# Mutations in a minibinder modelled against ribosomal protein mL49

The starting design was a helical minibinder of 79 residues, directed at the large ribosomal subunit protein mL49 from Schizosaccharomyces. All structures and binding outcomes described here came from computation, and none was measured.

Target sequence: MLFTRNCFGVLRHYSTGTSKSLPFIISRSKTANFPVYIDYKSGGNQVQTIIRRIEGDDNALLKKLITDLGISQADASINRLTKQISIKGNHSQRVKEWIQNHGF

Starting binder sequence: MTEAEILAFLEDDPDDFYDYVQEKFLERFPDPRDRERFTRLTNRVIDAFDEDDEARKRAAVREFMRFMRRLMGDEFELN

Modelled complex:
């Protein structure tokens, strides 16, 4: 059995969401929850926010996200093997809200 | 929690599972290095489910369970 989403319903709603066409997509899990995670570093003294399931232009996503949230580019990076964005600090709530506000 | 219960939770809502275990257990670790290992193991579980690899799912969950049982003992087994 092929994994098939009912994209027509989503596309109709998607076309009426934000008026801008974005060159990236954040794909939610089958449960439709946000793919935003926390990872503790340096023996538990540092924290990072991880964004998963990015398709398309991940650099454009990163630039828009850090600009909108006021995060320094030095604090954010992309893992090209996993296509995950890592941001120093715990920004999980702000990122989830940002994703929701852009119709993902 | 049993392995089967954890796997079922993850199949239903992996993001909710992640939020649940973090909120319930993370602050209960007295050693910050255990906090680091906890998030590494939970992220490894989520990676396995994103890859949809049945063997990796089971291996990651078993490693997570072994870690939690070592640190929490019966408290982890009690839901």
């Amino acid at each position: 059995m092929l994994f098939t989403r009912n994209c027509f319903g989503v596309l109709r709603h998607y076309s009426t969401g934000t008026s801008k066409s974005l060159p990236f997509i954040i794909s939610r899990s089958k449960t439709a929850n946000f793919p935003v995670y926390i990872d503790y570093k340096s023996g538990g003294n540092q924290v990072q926010t991880i964004i998963r399931r990015i398709e398309g232009d991940d650099n454009a996503l990163l630039k828009k996200l850090i600009t909108d949230l006021g995060i320094s580019q030095a604090d954010a990076s992309i893992n090209r093997l996993t296509k995950q964005i890592s941001i120093k600090g715990n920004h999980s709530q702000r990122v989830k809200e940002w994703i929701q506000n852009h119709g993902f | 929690m049993t392995e089967a219960e954890i796997l079922a939770f993850l199949e239903d809502d992996p993001d909710d599972f992640y939020d649940y275990v973090q909120e319930k257990f993370l602050e209960r670790f007295p050693d910050p290095r255990d906090r680091e290992r906890f998030t590494r193991l939970t992220n490894r579980v989520i990676d396995a489910f994103d890859e949809d690899d049945e063997a990796r799912k089971r291996a990651a969950v078993r490693e997570f369970m072994r870690f939690m049982r070592r640190l929490m003992g019966d408290e982890f087994e009690l839901n």

The binder lay with its second and third helices against a target strand running from Tyr37 to Lys41 and the loops nearby. At one end, binder Asp15, Asp47 and Asp50 formed salt bridges in a basic patch made by target Arg52 and Arg53. At the other, the start of helix 3 rested on target Tyr40, Gly43 and Gly44.

Each design was compared with the parent sequence, meaning the best one found up to that point. All mutations were in the binder.

## Design 1: Arg40→Lys/Ile46→Val/Asp50→Asn

With Arg40→Lys/Ile46→Val/Asp50→Asn, predicted affinity fell, and the complex could not be modelled with confidence. In the parent's helix 3, Arg40 had only grazed target Asp39, Ile46 had packed against target Tyr37 and Arg52, and Asp50 had paired with target Arg52 and Arg53. Valine is smaller than isoleucine and asparagine is uncharged, so lost packing or lost charge pairing may have been responsible.

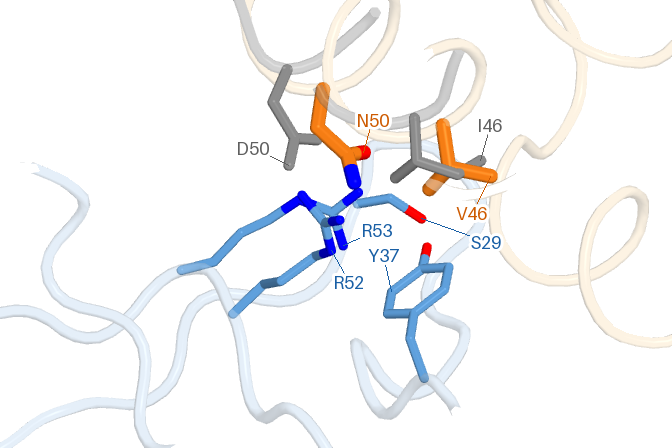
Ile46→Val and Asp50→Asn are overlaid on the parent pose near target Tyr37, Arg52 and Arg53, with old side chains gray, new ones orange and target residues blue. Dashes in these pictures mark polar contacts in a single prediction; the discussion ignores those that don't recur across predictions.

## Design 2: Glu36→Ser

Glu36→Ser left predicted affinity essentially unchanged, and the parent was retained. Glu36, in helix 3, had lain against target Tyr40, Lys41 and Gly43 and hydrogen-bonded to the Gly43 backbone. Serine still touched Tyr40 and bonded to its backbone instead, while binder Asp47 gained a hydrogen bond to target Gln84. The new contacts apparently offset the lost ones.

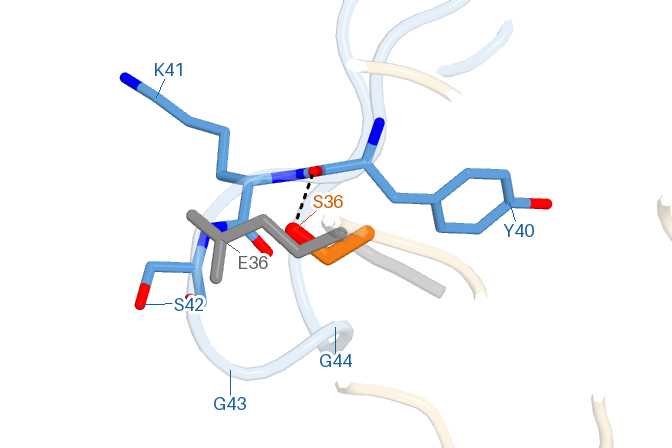
Glu36→Ser is shown beside target Tyr40 through Gly44.

## Design 3: Asp15→Tyr/Asp19→Lys/Asp50→Phe

Asp15→Tyr/Asp19→Lys/Asp50→Phe was computed to be highly unfavorable and gave no reliable pose. Each aspartate had formed a salt bridge: Asp15 with target Arg53, Asp19 with target Lys96, and Asp50 with target Arg52 and Arg53. Removing these acids and adding a positive charge probably spoiled the match with a basic surface, although the individual effects were not separated.

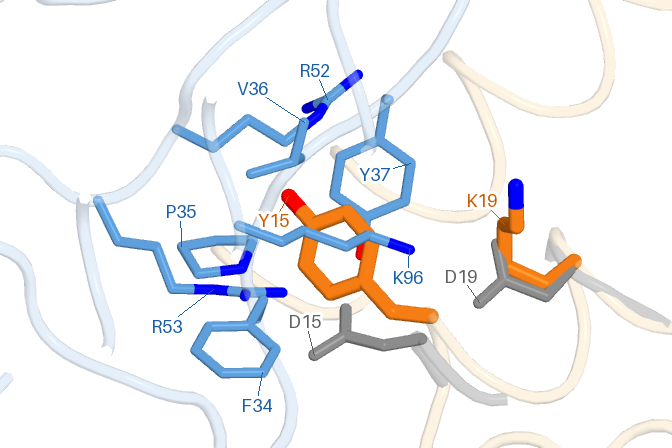
Asp15→Tyr and Asp19→Lys are overlaid on the parent pose near target Tyr37, Arg52, Arg53 and Lys96.

## Design 4: Arg35→Ile

Arg35→Ile was predicted to diminish binding. Arg35, early in helix 3, had packed on target Tyr40, whereas the variant could not be placed with confidence. Arginine can lay its long chain and flat, charged tip over an aromatic ring, an arrangement that a shorter, branched side chain probably could not reproduce.

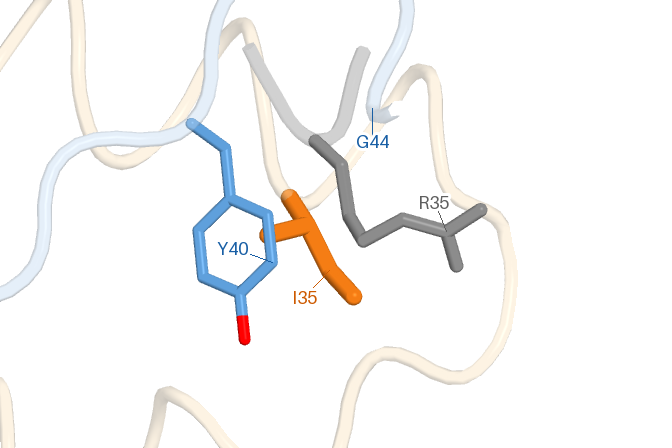
Arg35→Ile is shown with target Tyr40 and Gly44.

## Design 5: Pro32→Gly/Asn43→Phe/Ile46→Phe

Predicted affinity rose with Pro32→Gly/Asn43→Phe/Ile46→Phe, and this design became the parent sequence. All three sites lay in helix 3. Pro32 had rested on target Gly44, and glycine formed a backbone hydrogen bond with it. Asn43 had hydrogen-bonded to target Arg52 and the Ile38 backbone, whereas Phe43 packed on target Asp39 and Ile50. Phe46 kept the contacts of isoleucine with target Tyr37 and Arg52. Elsewhere, binder Asp13 shifted from target Thr31 and Asn33 to Ser29 and Lys30.

The aromatic rings plausibly covered more of the target surface, but this comparison could not apportion the gain among the mutations.

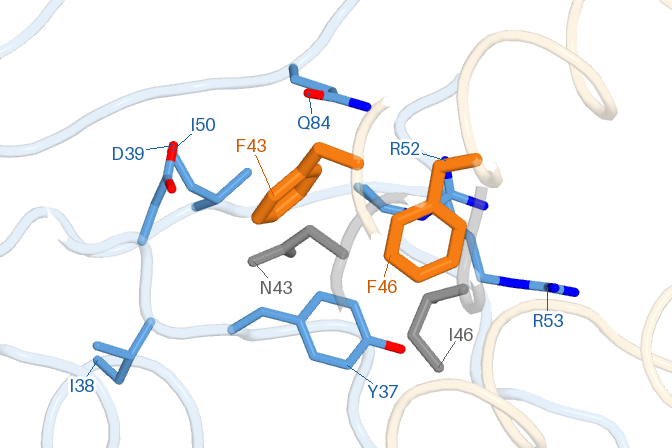
Asn43→Phe and Ile46→Phe are shown with target Tyr37, Asp39, Ile50 and Arg52.

## Design 6: Asp13→Gln

Asp13→Gln caused a steep fall in predicted affinity. From the loop before helix 2, Asp13 had packed on target Ser29 and Lys30, hydrogen-bonded to the Lys30 backbone and formed a salt bridge with target Arg53. Glutamine kept only the packing on Lys30, and binder Asp16 lost its bond to the target Thr31 backbone. A short, charged side chain appeared to help anchor this loop.

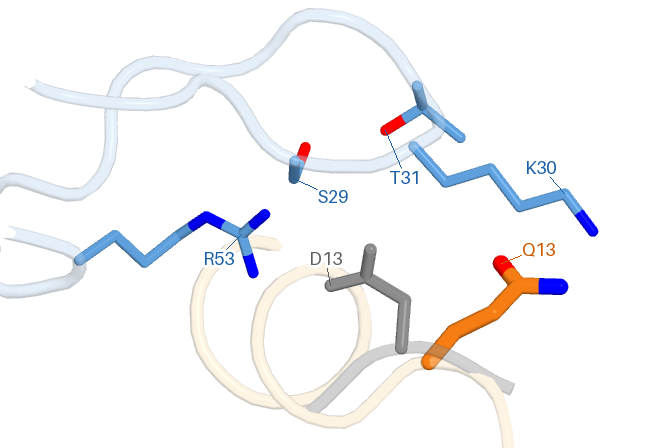
Asp13→Gln is shown with target Ser29, Lys30, Thr31 and Arg53.

## Design 7: Arg35→Val

Arg35→Val was computed to be strongly unfavorable. Valine still touched target Tyr40, but binder Arg33 lost its packing and backbone hydrogen bond with target Gly43, and binder Thr39 lost its bond to the Tyr40 backbone. Mere contact with the ring thus seemed insufficient, and arginine may also have helped seat the start of helix 3.

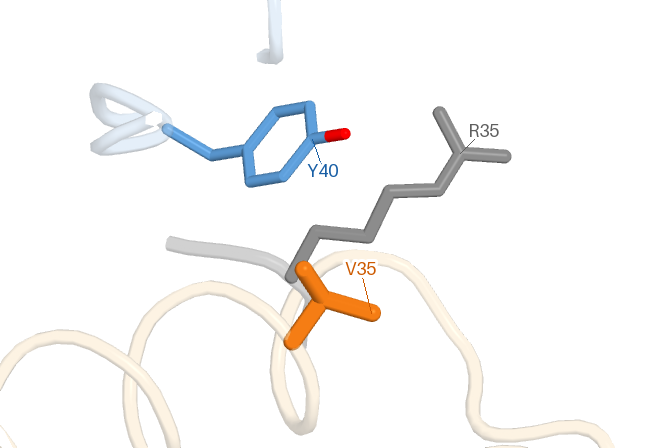
Arg35→Val is shown against target Tyr40.

## Design 8: Asp15→Ser/Glu27→Asp/Phe43→Met

For Asp15→Ser/Glu27→Asp/Phe43→Met, predicted affinity fell sharply, and no dependable pose emerged. In the parent, Asp15 of helix 2 had hydrogen-bonded to target Tyr37 and paired with target Arg52 and Arg53, salt bridges that serine cannot form. Methionine removed the ring that had packed on target Asp39 and Ile50. Glu27 had scarcely reached target Tyr40, so the other two mutations were the likelier causes.

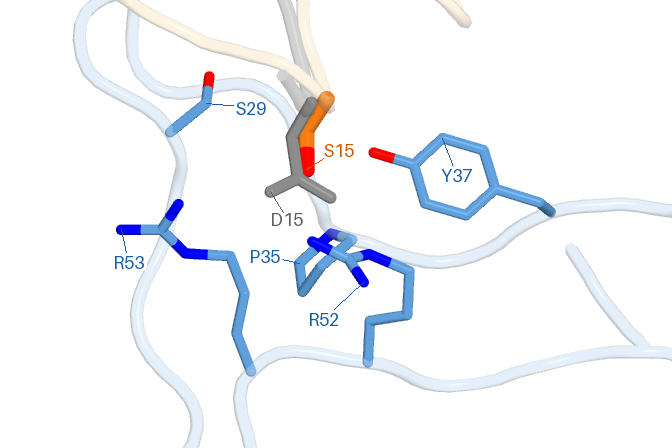
Asp15→Ser is overlaid on the parent pose near target Tyr37, Arg52 and Arg53.

## Design 9: Asp19→Glu

Asp19→Glu was predicted to boost binding and was carried into the parent sequence. In helix 2, Asp19 had by now been packing on and hydrogen-bonding to target Asn33, and glutamate kept only the packing. However, binder Thr39 gained contact with target Tyr40, and binder Phe43 traded target Asp39 for Tyr37 and Arg52. The local contacts did not explain the gain. Glutamate preserves the charge and favors helices more than aspartate does, which may have contributed.

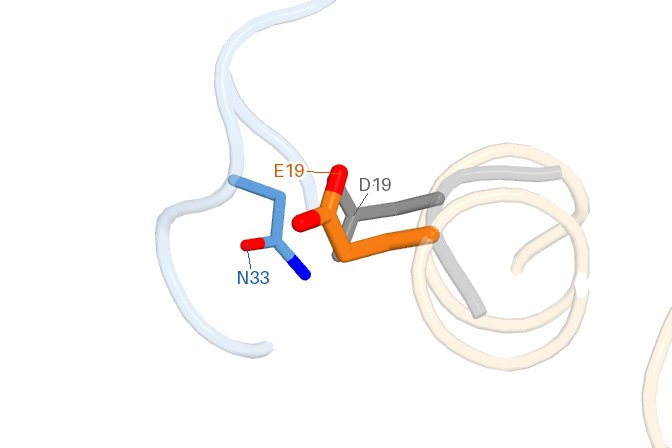
Asp19→Glu is shown beside target Asn33.

## Design 10: Gln22→Met

Gln22→Met lowered predicted affinity. Gln22, in helix 2, had only brushed target Tyr37, and methionine made no consistent contact with the target, although binder Tyr18 gained packing on Tyr37. These small changes offered no clear reason for the decline.

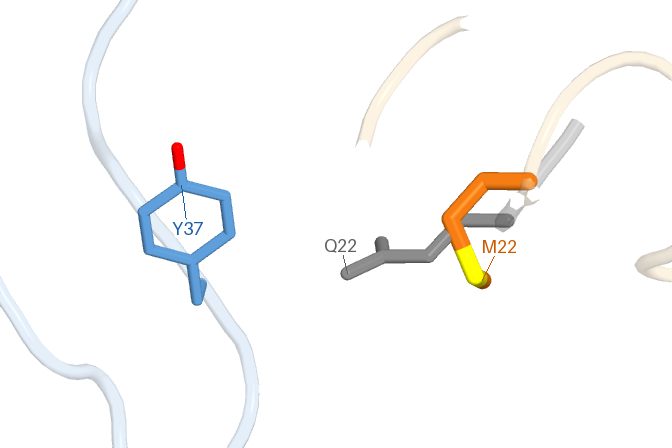
Gln22→Met is shown near target Tyr37.

## Design 11: Phe46→Ile

Phe46→Ile, a return to the starting residue, was predicted to diminish binding greatly. Phenylalanine had spanned target Tyr37 and Arg52, while isoleucine reached only Arg52. Binder Phe43 also lost contact with target Arg52 and Gln84, and new packing by binder Asp15 and Tyr18 did not compensate. This reversion isolated position 46 and suggested that a broad aromatic face suited the space between tyrosine and arginine.

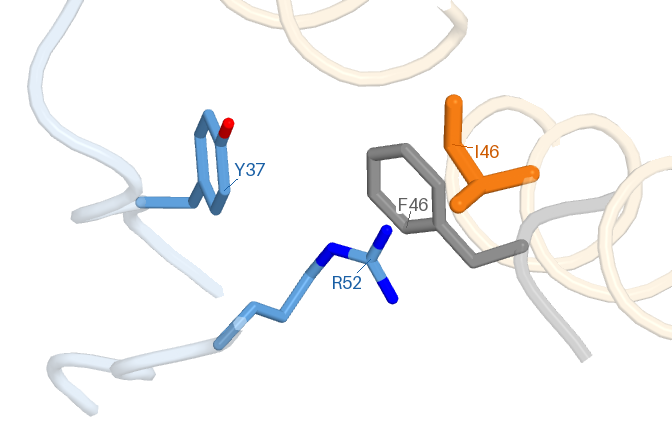
Phe46→Ile is shown with target Tyr37 and Arg52.

## Design 12: Glu36→His

Glu36→His was computed to be unfavorable. Histidine hydrogen-bonded to the backbone of target Tyr40 and Ser42, in place of glutamate's bond to Gly43, and packed on Lys41 and Ser42. Binder Arg33 lost its backbone bond to target Gly43, and binder Thr39 lost its bond to target Asp39 and its packing on Tyr40. Since serine had been tolerated earlier, the bulky ring was a likelier cause than the missing charge.

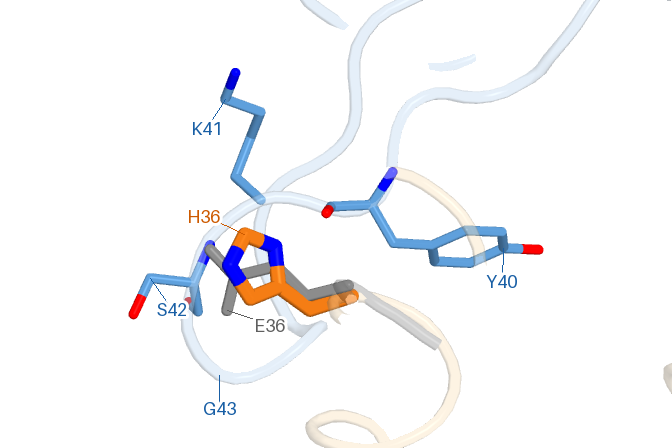
Glu36→His is shown with target Tyr40, Lys41, Ser42 and Gly43.

## Design 13: Asp15→Phe/Asp16→Tyr/Phe43→His

A large drop in predicted affinity followed Asp15→Phe/Asp16→Tyr/Phe43→His, and the binder's placement became uncertain. Asp15 had bridged target Arg52 and Arg53, and its helix 2 neighbor Asp16 had hydrogen-bonded to target Ser29, Thr31 and Asn33. Phe43 had packed among target Tyr37, Ile50, Arg52 and Gln84. The design put large rings into a polar network and a more polar ring into a packing site, and either could have been costly.

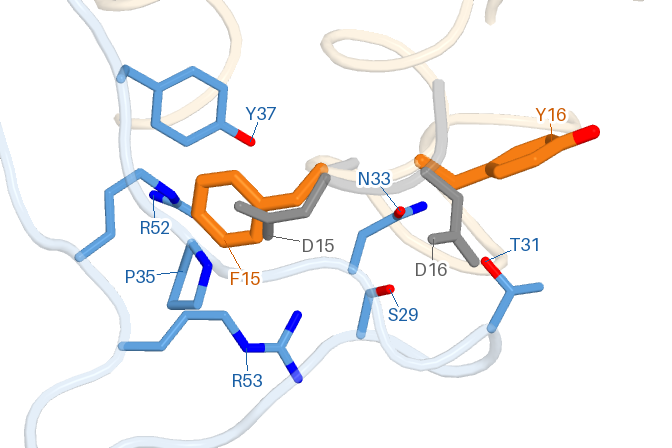
Asp15→Phe and Asp16→Tyr are overlaid on the parent pose near target Ser29, Thr31, Asn33, Arg52 and Arg53.

## Design 14: Asp16→Thr/Arg35→Trp/Glu36→Asp

Asp16→Thr/Arg35→Trp/Glu36→Asp was predicted to diminish binding severely, leaving no trustworthy model of the complex. Threonine removed the carboxylate that had engaged target Ser29, Thr31 and Asn33. Tryptophan replaced the flexible arginine on target Tyr40, and aspartate shortened the side chain that had reached the target Gly43 backbone. Both ends of the interface were altered, so no single mutation could be blamed.

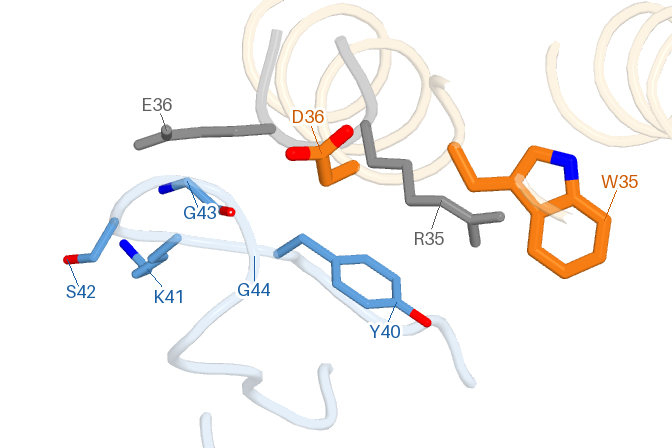
Arg35→Trp and Glu36→Asp are shown beside target Tyr40 through Gly44.

## Design 15: Thr39→Ser

Thr39→Ser raised predicted affinity and was incorporated into the parent sequence. Thr39, in helix 3, had packed on target Asp39 and Tyr40 and hydrogen-bonded to Asp39 and the Tyr40 backbone. Serine kept the packing on Asp39 and bonded to the backbone of both target Ile38 and Tyr40. Binder Gly32 regained its backbone bond to target Gly44, and binder Phe43 shifted from target Arg52 to Asp39. Losing the methyl group may have let the hydroxyl fit the strand's edge more closely.

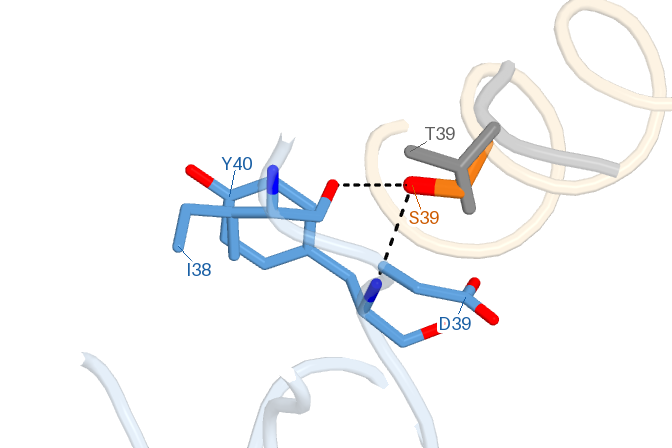
Thr39→Ser is shown against target Ile38, Asp39 and Tyr40.

## Design 16: Glu19→Arg/Arg35→Lys/Phe46→Ala

Glu19→Arg/Arg35→Lys/Phe46→Ala was computed to be very unfavorable. Arg19 added a hydrogen bond to the existing packing on target Asn33, and Lys35 still lay on target Tyr40. Alanine, however, lost target Tyr37 and hardly reached Arg52, while binder Ser39 lost its bond to the target Ile38 backbone. The missing ring was a likely contributor, given the result for Phe46→Ile, though the charge reversal and the lysine may also have mattered.

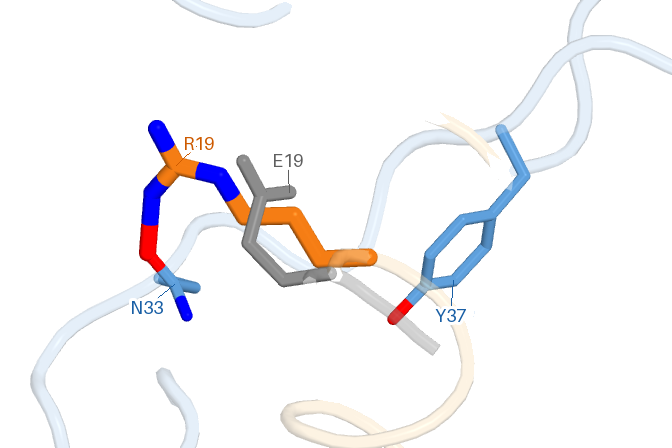
Glu19→Arg is shown with target Asn33 and Tyr37.

## Design 17: Arg35→Pro

With Arg35→Pro, predicted affinity fell substantially. Proline still packed on target Tyr40, but the backbone bonds from binder Gly32 to target Gly44 and from binder Arg33 to target Gly43 disappeared. As with valine, a short side chain seemed unable to keep this end of the helix seated, and proline may additionally have distorted it.

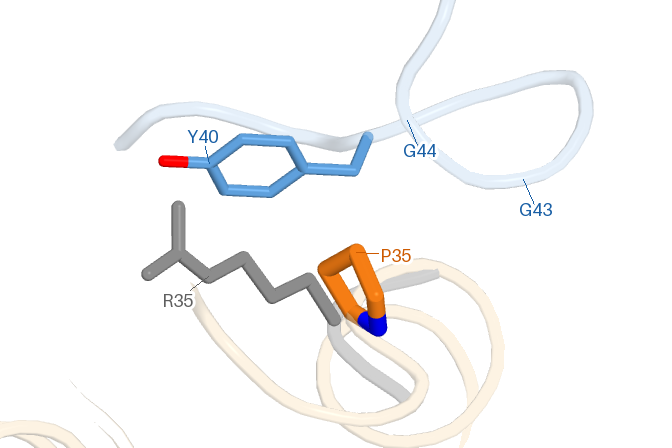
Arg35→Pro is shown with target Tyr40, Gly43 and Gly44.

## The final design

The best sequence overall was design 15, which carried Asp19→Glu/Pro32→Gly/Thr39→Ser/Asn43→Phe/Ile46→Phe. Its predicted affinity was far above that of the starting design, and its interface was modelled with confidence.

Final binder sequence: MTEAEILAFLEDDPDDFYEYVQEKFLERFPDGRDRERFSRLTFRVFDAFDEDDEARKRAAVREFMRFMRRLMGDEFELN

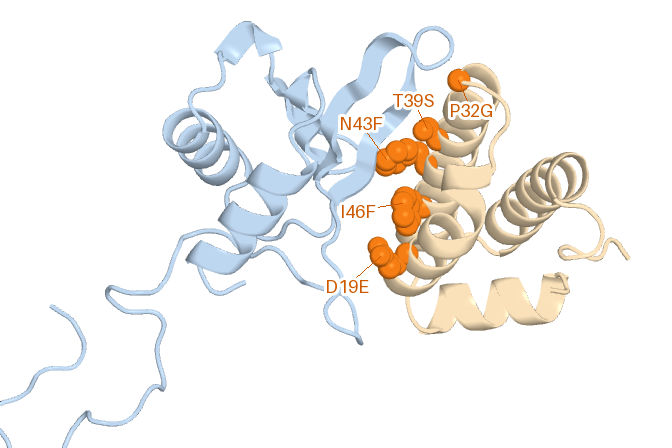
The final complex is shown with the target pale blue, the binder pale orange and side chains that differ from the start as orange spheres.

## What the predictions favored against mL49

The predictions favored an acidic binder surface facing target Lys30, Arg52 and Arg53 and the polar loop around Thr31. Binder Asp13, Asp15, Asp16 and Asp50 supplied it, with glutamate preferred over aspartate at position 19. Every design that neutralized one of those four aspartates lost predicted affinity, although only Asp13 was tested alone.

In the middle of helix 3, the models favored an aromatic ring at position 46 against target Tyr37 and Arg52. Phe43 packed beside it on target Ile50, but its contribution was never isolated. Position 39 was best served by a small hydroxyl side chain bonding to the target strand's backbone.

At the start of that helix, the predictions favored arginine at position 35 on target Tyr40, with binder Gly32 and Arg33 close enough for backbone bonds to target Gly44 and Gly43. Position 36 accepted glutamate or serine. The models argued against short hydrophobic residues or proline at 35, histidine at 36, methionine at 22, smaller side chains at 46 and loss of negative charge opposite the basic patch.